Designing a minibinder against a Prevotella YopX family protein

An arginine on one of the target's strands sets a positive charge in the middle of a varied site, with a leucine-rich loop to one side and a stretch of valine, phenylalanine and tyrosine to the other. The target is a YopX family protein from Prevotella sp. E13-27, and the binder is a helical minibinder of 67 residues.

Target sequence: MRKYKFRGQDVNGWHYGDLQHRKTVLLHRVGITIDNRGTTVFYTCNPDSIGIGTGIMDINARKASDTINEIFEGDILRMPDREFFHSEIIGLVVYFNGSFVIASDPDNIETCSKWNLYDAVHGEKAYVIGNIMENPELLRGYKQEQSKT

Starting binder: SEKEKEIAEVFKEVKEENGEQRQIREAYSILKIFGIEDKKGIELVEKYFSDQPEVSKEFVKYVKKMQ

Predicted starting complex, target first:
């Protein structure tokens, strides 16, 4: 049975659960609901932080942890290029044309280099290095570094 | 102001659905997400949580801690 999980960020950090929209006449909130012992708790989140879980696990994670976390939209992954001397590929997890991909330049999604997320993780040992909300410089630095060469 | 009226409506929901500590955190998150400055946010919380003066008092402390 397929279960969808979302995440969202507020000033206190990340919340993982169900996505909910709440609307008044002028105000539209988006947030994460969590079932806590039969009571639903709602966390209003930054709408730019909302991401769906991909169902793909970060099995190559470079952290001292026994917990393997799910990869979400908005995560930033590194593909170590063991066969190319000077090239590391960094990209943002996005949904594109029916699948999750690692996109090198999401602002130019139609033309940028993209890698299937499952294949990158399982075939190329890709792993999470951050996310767009907390680590936007990882993606910008990759583009800046390429332009300097 | 229409935006302030709607924030007041959202604060009513926050009061109804949450215990006091989460009321403080959720009110702060809402105000920050809608771009309400801390001074104005304190005024709104003091106004619309006037029936819960401990929440208003703890909210002021919370804002200062987050600065």
């Amino acid at each position: 049975m397929r279960k969808y999980k979302f995440r969202g960020q507020d000033v206190n950090g990340w919340h993982y659960g169900d996505l909910q929209h709440r609307k008044t006449v002028l105000l539209h909130r988006v947030g994460i609901t969590i079932d806590n012992r039969g009571t639903t708790v709602f966390y209003t989140c930054n709408p730019d932080s909302i991401g769906i879980g991909t169902g793909i696990m970060d099995i190559n994670a470079r952290k001292a942890s026994d917990t393997i976390n799910e990869i979400f939209e908005g995560d930033i992954l590194r593909m170590p290029d063991r066969e190319f001397f000077h090239s590391e590929i960094i990209g943002l997890v996005v949904y594109f044309n029916g699948s999750f991909v690692i996109a090198s330049d999401p602002d130019n999604i139609e033309t940028c280099s993209k890698w299937n997320l499952y294949d990158a993780v399982h075939g190329e040992k890709a792993y999470v290095i951050g996310n767009i909300m907390e680590n936007p410089e990882l993606l910008r630095g990759y583009k800046q570094e390429q332009s300097k060469t | 102001s229409e935006k302030e009226k709607e924030i007041a409506e959202v604060f009513k929901e926050v009061k109804e659905e949450n215990g006091e500590q989460r009321q403080i955190r959720e009110a702060y998150s809402i105000l920050k997400i809608f771009g309400i400055e801390d001074k104005k946010g304190i005024e709104l919380v003091e106004k619309y949580f006037s029936d819960q003066p401990e929440v208003s008092k703890e909210f002021v402390k919370y804002v200062k801690k987050m600065q």

Every structure and outcome here is computed rather than measured, so a gain or loss in binding reflects how a prediction rates that variant's interface. Each mutant is built on the baseline, the best design so far, and compared with it.

The first mutant is Glu26Asp, in the binder's second helix. Glu26 forms a salt bridge with that central arginine, the target's Arg29, hydrogen bonds to its Thr44, rests against its Tyr43 and Thr44, and lies near the like charge of its Asp10. Carrying Glu26Asp, the binder is predicted to be far weaker than the baseline, and it has no reliable placement on the target. Aspartate keeps the charge but is one carbon shorter, so it may fall short of these partners in the starting arrangement.

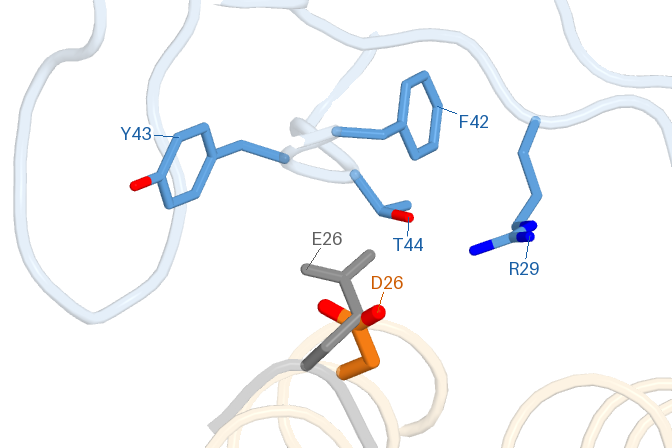
Glu26Asp beside the target's Arg29, Phe42, Tyr43 and Thr44, with the old side chain in gray, the new one in orange and target residues in blue. Here and below, any dashes link polar atoms that lie close in one sampled model; the text counts only contacts that most of the models share.

Ser29Glu changes a small residue on the same helix that only grazes the target's Asp10, Val11, Asn12 and Thr44. In this variant, predicted recognition of the target is much poorer, with no dependable binding geometry. Glutamate probably crowds a tight spot while bringing another negative charge toward Asp10.

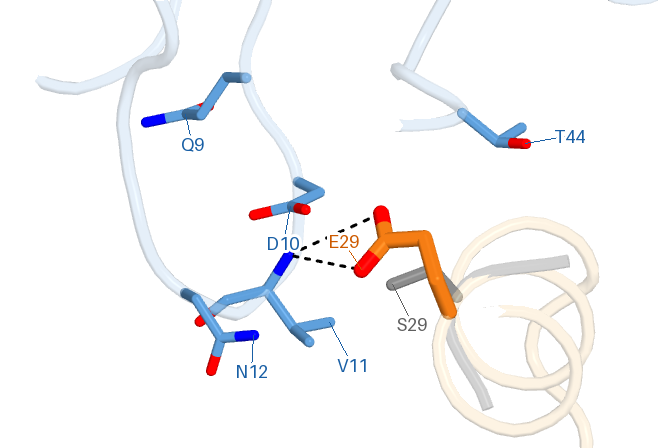
Ser29Glu with the target's Gln9, Asp10, Val11, Asn12 and Thr44.

Glu6Lys/Phe34Leu alters two helices. In the first, Glu6 lies along the target's leucine-rich loop, hydrogen bonding to Thr24 and to the backbone of Val25, Leu26 and Leu27. In the second, Phe34 leans on the target's Leu27 and Arg29. The variant is dropped, as it is expected to bind worse. Its position is uncertain, and although lysine cannot accept hydrogen bonds as glutamate does, this pair alone cannot tell us which change is responsible.

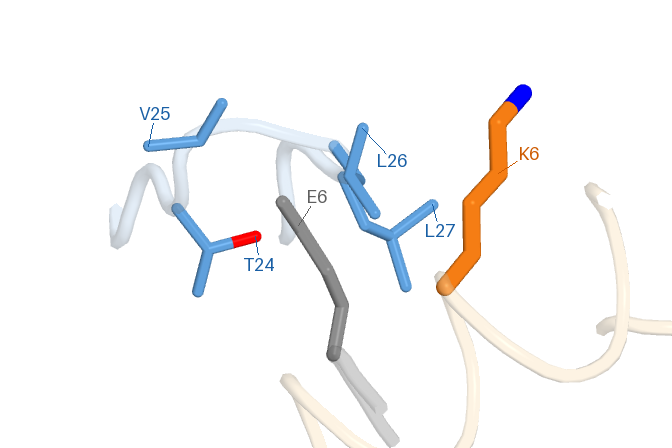
Glu6Lys against the target's Thr24, Val25, Leu26 and Leu27.

Ile30Glu puts a charge where the second helix rests an isoleucine on the target's Thr44. With it, the binder is predicted to be much weaker, and no convincing complex emerges. A likely reason is that this sheltered spot suits a compact nonpolar group, whereas a carboxylate pays heavily for leaving water.

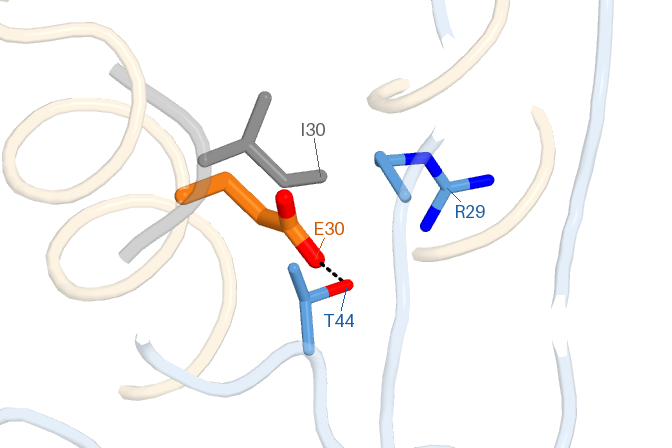
Ile30Glu near the target's Arg29 and Thr44.

Arg22Phe/Arg25Lys replaces two arginines of the binder's second helix. The binder's Arg22 lies against the target's Val41, while Arg25 just brushes the target's Asn12. Modelled recognition falls far below the baseline, and the docking is unresolved. A rigid ring may fit poorly where a flexible chain was, but the two changes cannot be separated.

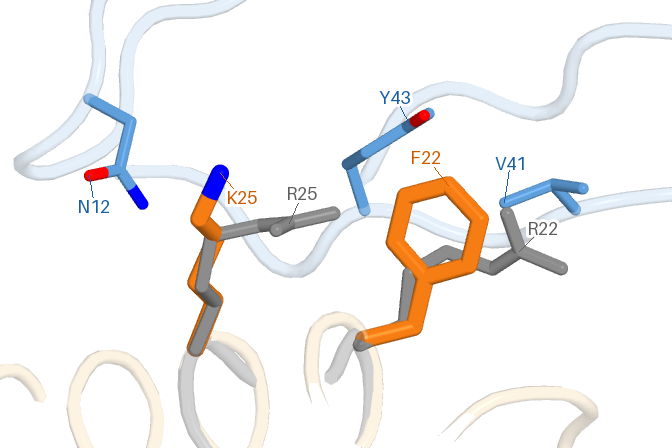
Arg22Phe/Arg25Lys laid onto the earlier design's pose, with the target's Asn12, Val41 and Tyr43.

Gln23Met swaps a polar side chain for a greasy one at a second-helix position with no consistent target contact. This variant is set aside because it is predicted to bind worse. It yields no trustworthy pose, and the contacts do not explain the loss.

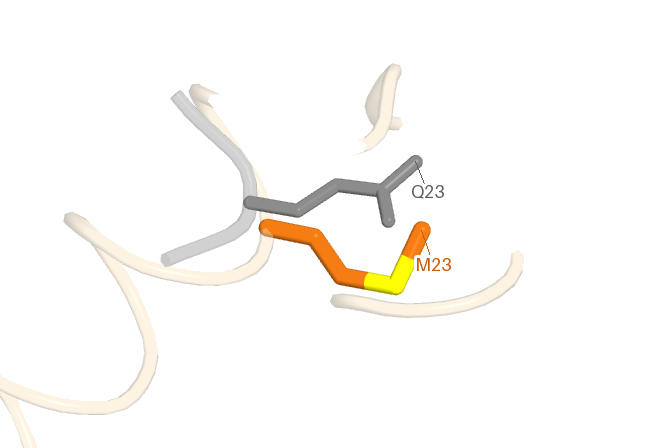
Gln23Met, with no target residue close enough to be drawn.

Ile30Tyr returns to the isoleucine that sits on the target's Thr44, this time with an aromatic ring. Carrying it, the binder is computed to be far weaker and cannot be placed with confidence. Glutamate and tyrosine are both longer and more polar than isoleucine, which suggests that the position needs something compact and hydrophobic.

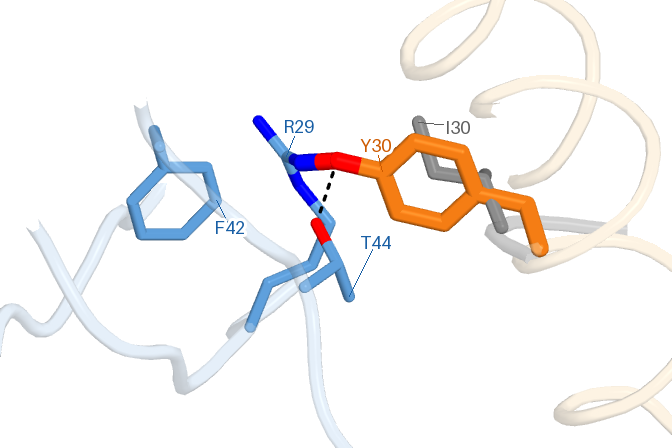
Ile30Tyr among the target's Arg29, Phe42 and Thr44.

Glu9Met/Tyr28Glu pairs a first-helix residue that hardly reaches the target's Thr24 with a second-helix tyrosine that covers the target's Val11. Predicted recognition is poorer than in the baseline, and the binding mode is unclear. Trading a ring for a charge next to a valine could cost nonpolar contact, though the methionine may also contribute.

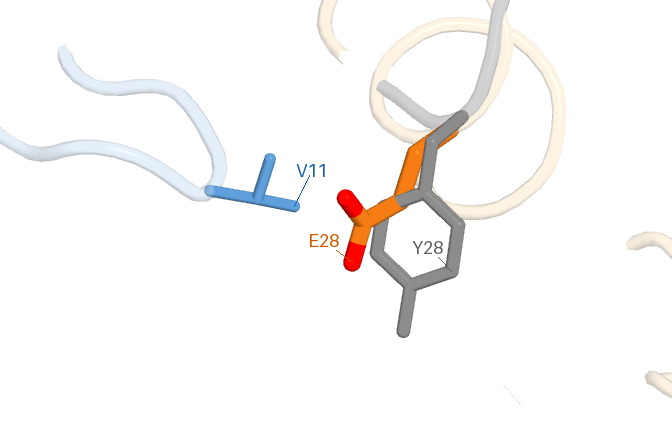
Tyr28Glu next to the target's Val11.

Glu6Gln/Glu26Asp changes both the glutamate that holds the target's Thr24 to Leu27 loop and the one that reaches its Arg29 and Thr44. The variant is passed over, with binding expected to be worse and no well-defined complex. Glu26Asp is already unfavorable alone, so the pair says little about the glutamine.

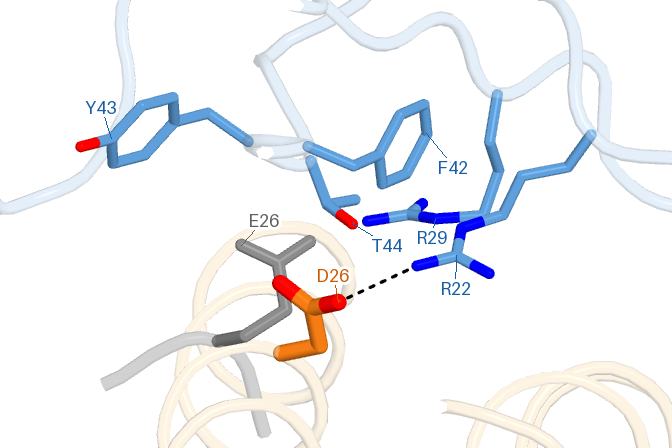
Glu26Asp with the target's Arg22, Arg29, Phe42, Tyr43 and Thr44.

Ile33Thr shrinks a second-helix side chain that nestles against the target's Thr44, Cys45 and Asn46. With this change, the binder is predicted to be weaker, and its placement becomes doubtful. Threonine keeps the branched shape but is smaller and more polar, so it probably covers this patch less well.

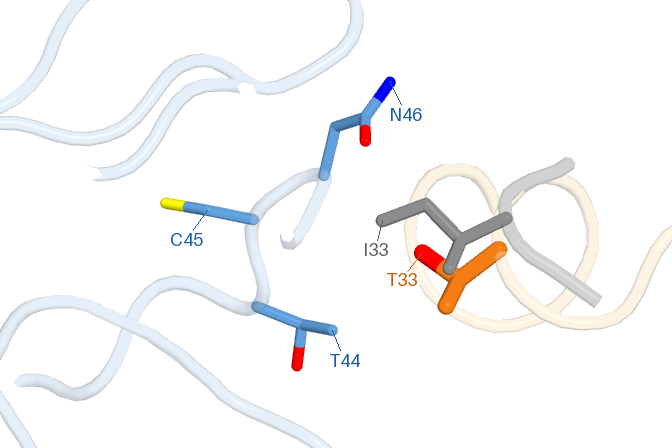
Ile33Thr against the target's Thr44, Cys45 and Asn46.

Lys3Phe sits near the start of the first helix, where the lysine lies on the target's Leu27. In this variant, predicted recognition improves, and it becomes the baseline. Phe3 keeps the contact with Leu27, and the binder's Ile7 now joins it there. A leucine is plausibly better served by an aromatic face than by a flexible, charged chain.

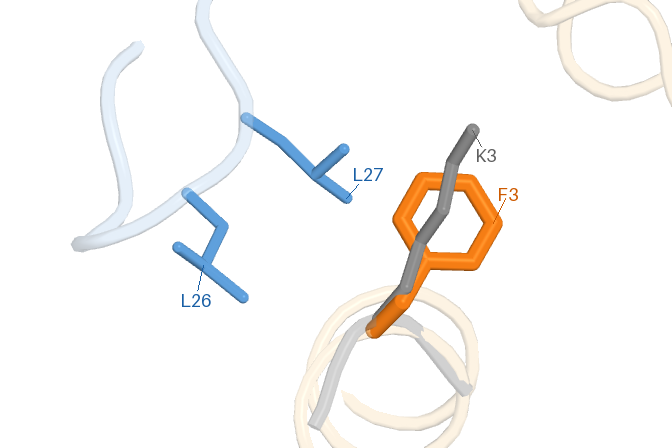
Lys3Phe beside the target's Leu26 and Leu27.

Asn18Phe, made with Phe3 in place, changes the loop between the first two helices, where the asparagine has no regular contact with the target. The variant is dropped, since it is predicted to bind far worse. No firm pose appears and no contact accounts for this, but the loop as it stands may be unable to present a large ring usefully.

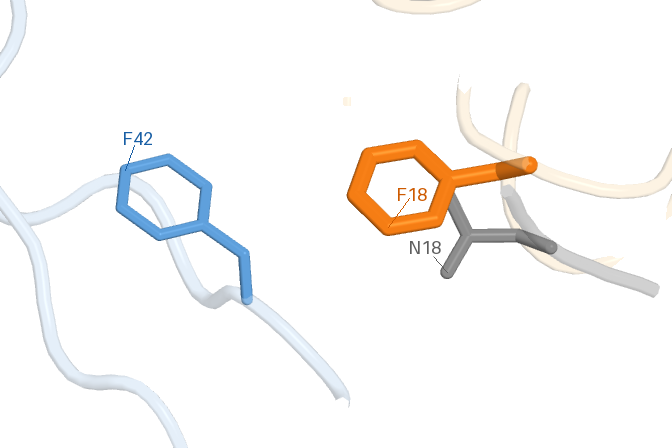
Asn18Phe near the target's Phe42.

Asn18Phe/Gly19Asp combines that phenylalanine with a change to the neighboring glycine, which also makes no lasting target contact. Carrying both, the binder is predicted to be stronger than the baseline, and both are kept. Phe18 settles on the target's Val41 and Tyr43. The binder's Glu17 gains contact with Val41 and a hydrogen bond to the backbone of the target's Phe42, and the backbone of its Arg25 bonds to the target's Asn12. In exchange, the binder's Arg22 leaves Val41, and Glu26 loses its packing and one hydrogen bond with the target's Thr44.

Asp19 itself stays clear of the target. Replacing a flexible glycine may shape the loop so that the ring can land, although Gly19Asp is not tested alone.

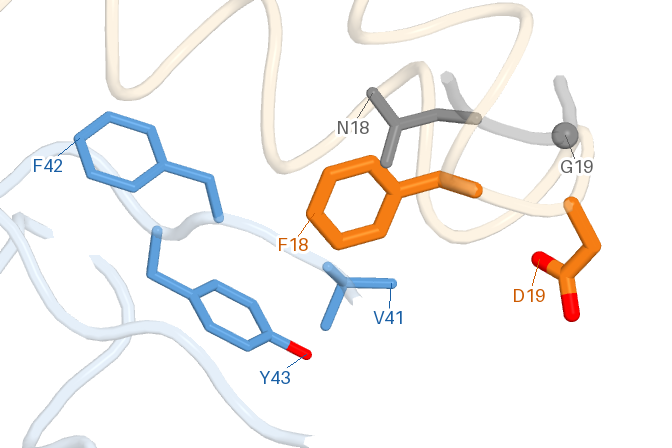
Asn18Phe/Gly19Asp with the target's Val41, Phe42 and Tyr43.

Glu6Lys now appears by itself, replacing the glutamate that hydrogen bonds to the target's Thr24 and the backbone of Val25, Leu26 and Leu27. Modelled recognition is much poorer than in the baseline, with no credible docking. Backbone NH groups in a loop can cradle a carboxylate, and a positive lysine that only donates hydrogen bonds is probably a poor match for them.

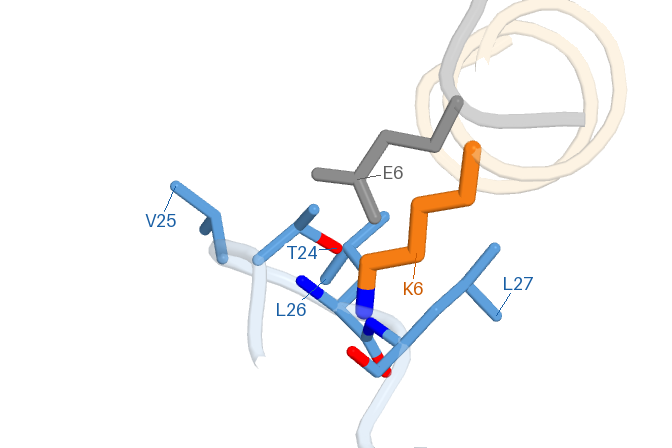
Glu6Lys laid onto the earlier design's pose, with the target's Thr24, Val25, Leu26 and Leu27.

Phe18Leu puts a smaller hydrophobic residue in the binder's loop, where the ring lies on the target's Val41 and Tyr43. This variant is left behind, as binding is expected to be far worse. The complex is no longer well determined. Greasiness alone seems insufficient here, and with Asp19 alongside, the broad flat ring may be what spans the two target residues.

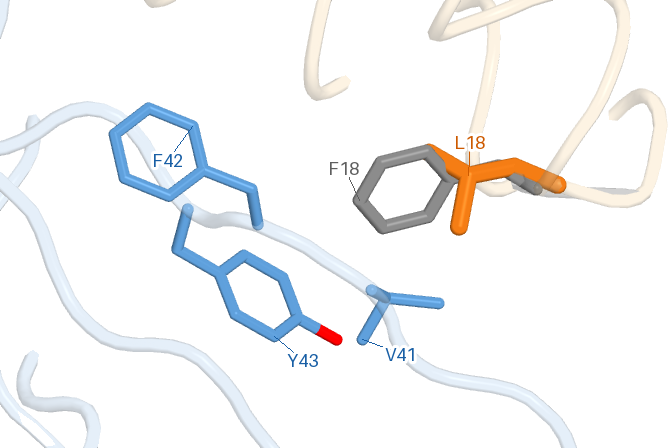
Phe18Leu laid onto the earlier design's pose, with the target's Val41, Phe42 and Tyr43.

Phe34Leu makes the same swap in the second helix, where the ring presses on the target's Leu27 and Arg29. With this change alone, the binder is predicted to be stronger, and it becomes the baseline. Leu34 only skims those two residues, and the binder's Glu26 loses its hydrogen bond to the backbone of the target's Thr44. The contacts do not explain the gain, though less bulk might let the helices seat more comfortably. The result also points to the lysine as the likelier problem in Glu6Lys/Phe34Leu, albeit on a different baseline.

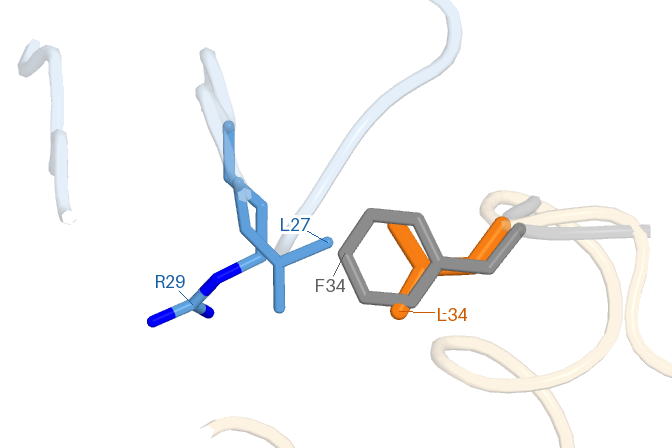
Phe34Leu between the target's Leu27 and Arg29.

Glu6Gln keeps the length of the side chain that grips the target's Thr24 to Leu27 loop but removes its charge. In this variant, predicted recognition is far poorer than in the baseline. Gln6 touches only the target's Leu26, and all of the position's hydrogen bonds are gone. Together with the lysine results, this suggests that the loop needs a charged carboxylate with two accepting oxygens.

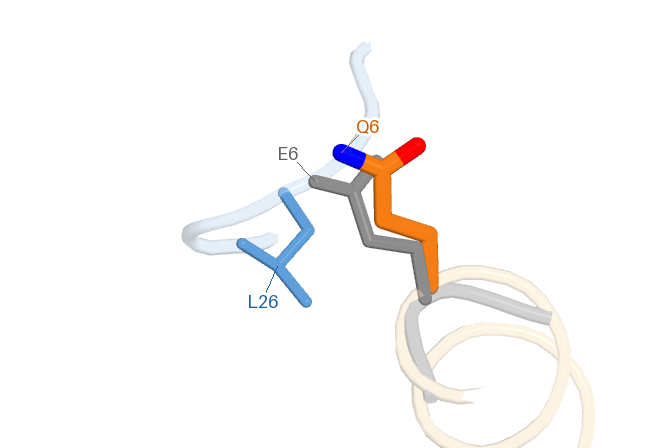
Glu6Gln with the target's Leu26, the old binder laid onto the new pose.

The best design overall carries Lys3Phe/Asn18Phe/Gly19Asp/Phe34Leu. It is predicted to bind far better than the starting design, and its interface is modelled with confidence.

Final binder: SEFEKEIAEVFKEVKEEFDEQRQIREAYSILKILGIEDKKGIELVEKYFSDQPEVSKEFVKYVKKMQ

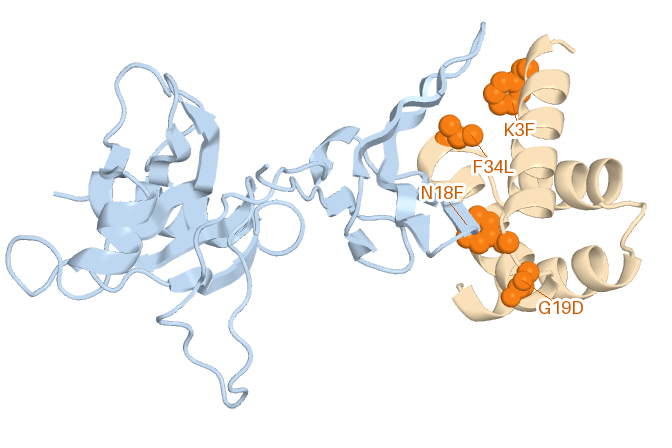
The whole final complex, with the target in pale blue, the binder in pale orange and the side chains that differ from the start as orange spheres.

What the predictions favor against this target is an acidic anchor supported by well-placed nonpolar groups. The binder's Glu6 hydrogen bonds to the target's Thr24 to Leu27 loop, and Phe3 covers Leu27 beside it. Phe18 lies on the target's Val41 and Tyr43, but is favored only with Asp19 next to it. Glu13 pairs with the target's Arg22 and Arg29, and Glu17 with the target's Arg22, though neither glutamate is varied here.

Along the binder's second helix, the predictions favor keeping a small residue at 29, isoleucine at 30 and Ile33 against the target's Thr44 to Asn46, with leucine preferred to phenylalanine at 34. Tyr28 and Lys32 remain on the target's Val11, and farther along the chain Tyr62 hydrogen bonds to its Asn12. Glutamate beats aspartate at 26 in the starting design, although its early bonds are absent from the final one.

The changes to avoid are removing or reversing the charge at binder position 6, putting glutamate at 29, placing long or polar side chains at 30, shrinking 33 to threonine and trading the ring at 18 for leucine. Loop neighbors are best judged together, since the same phenylalanine is predicted to hurt beside glycine and help beside aspartate.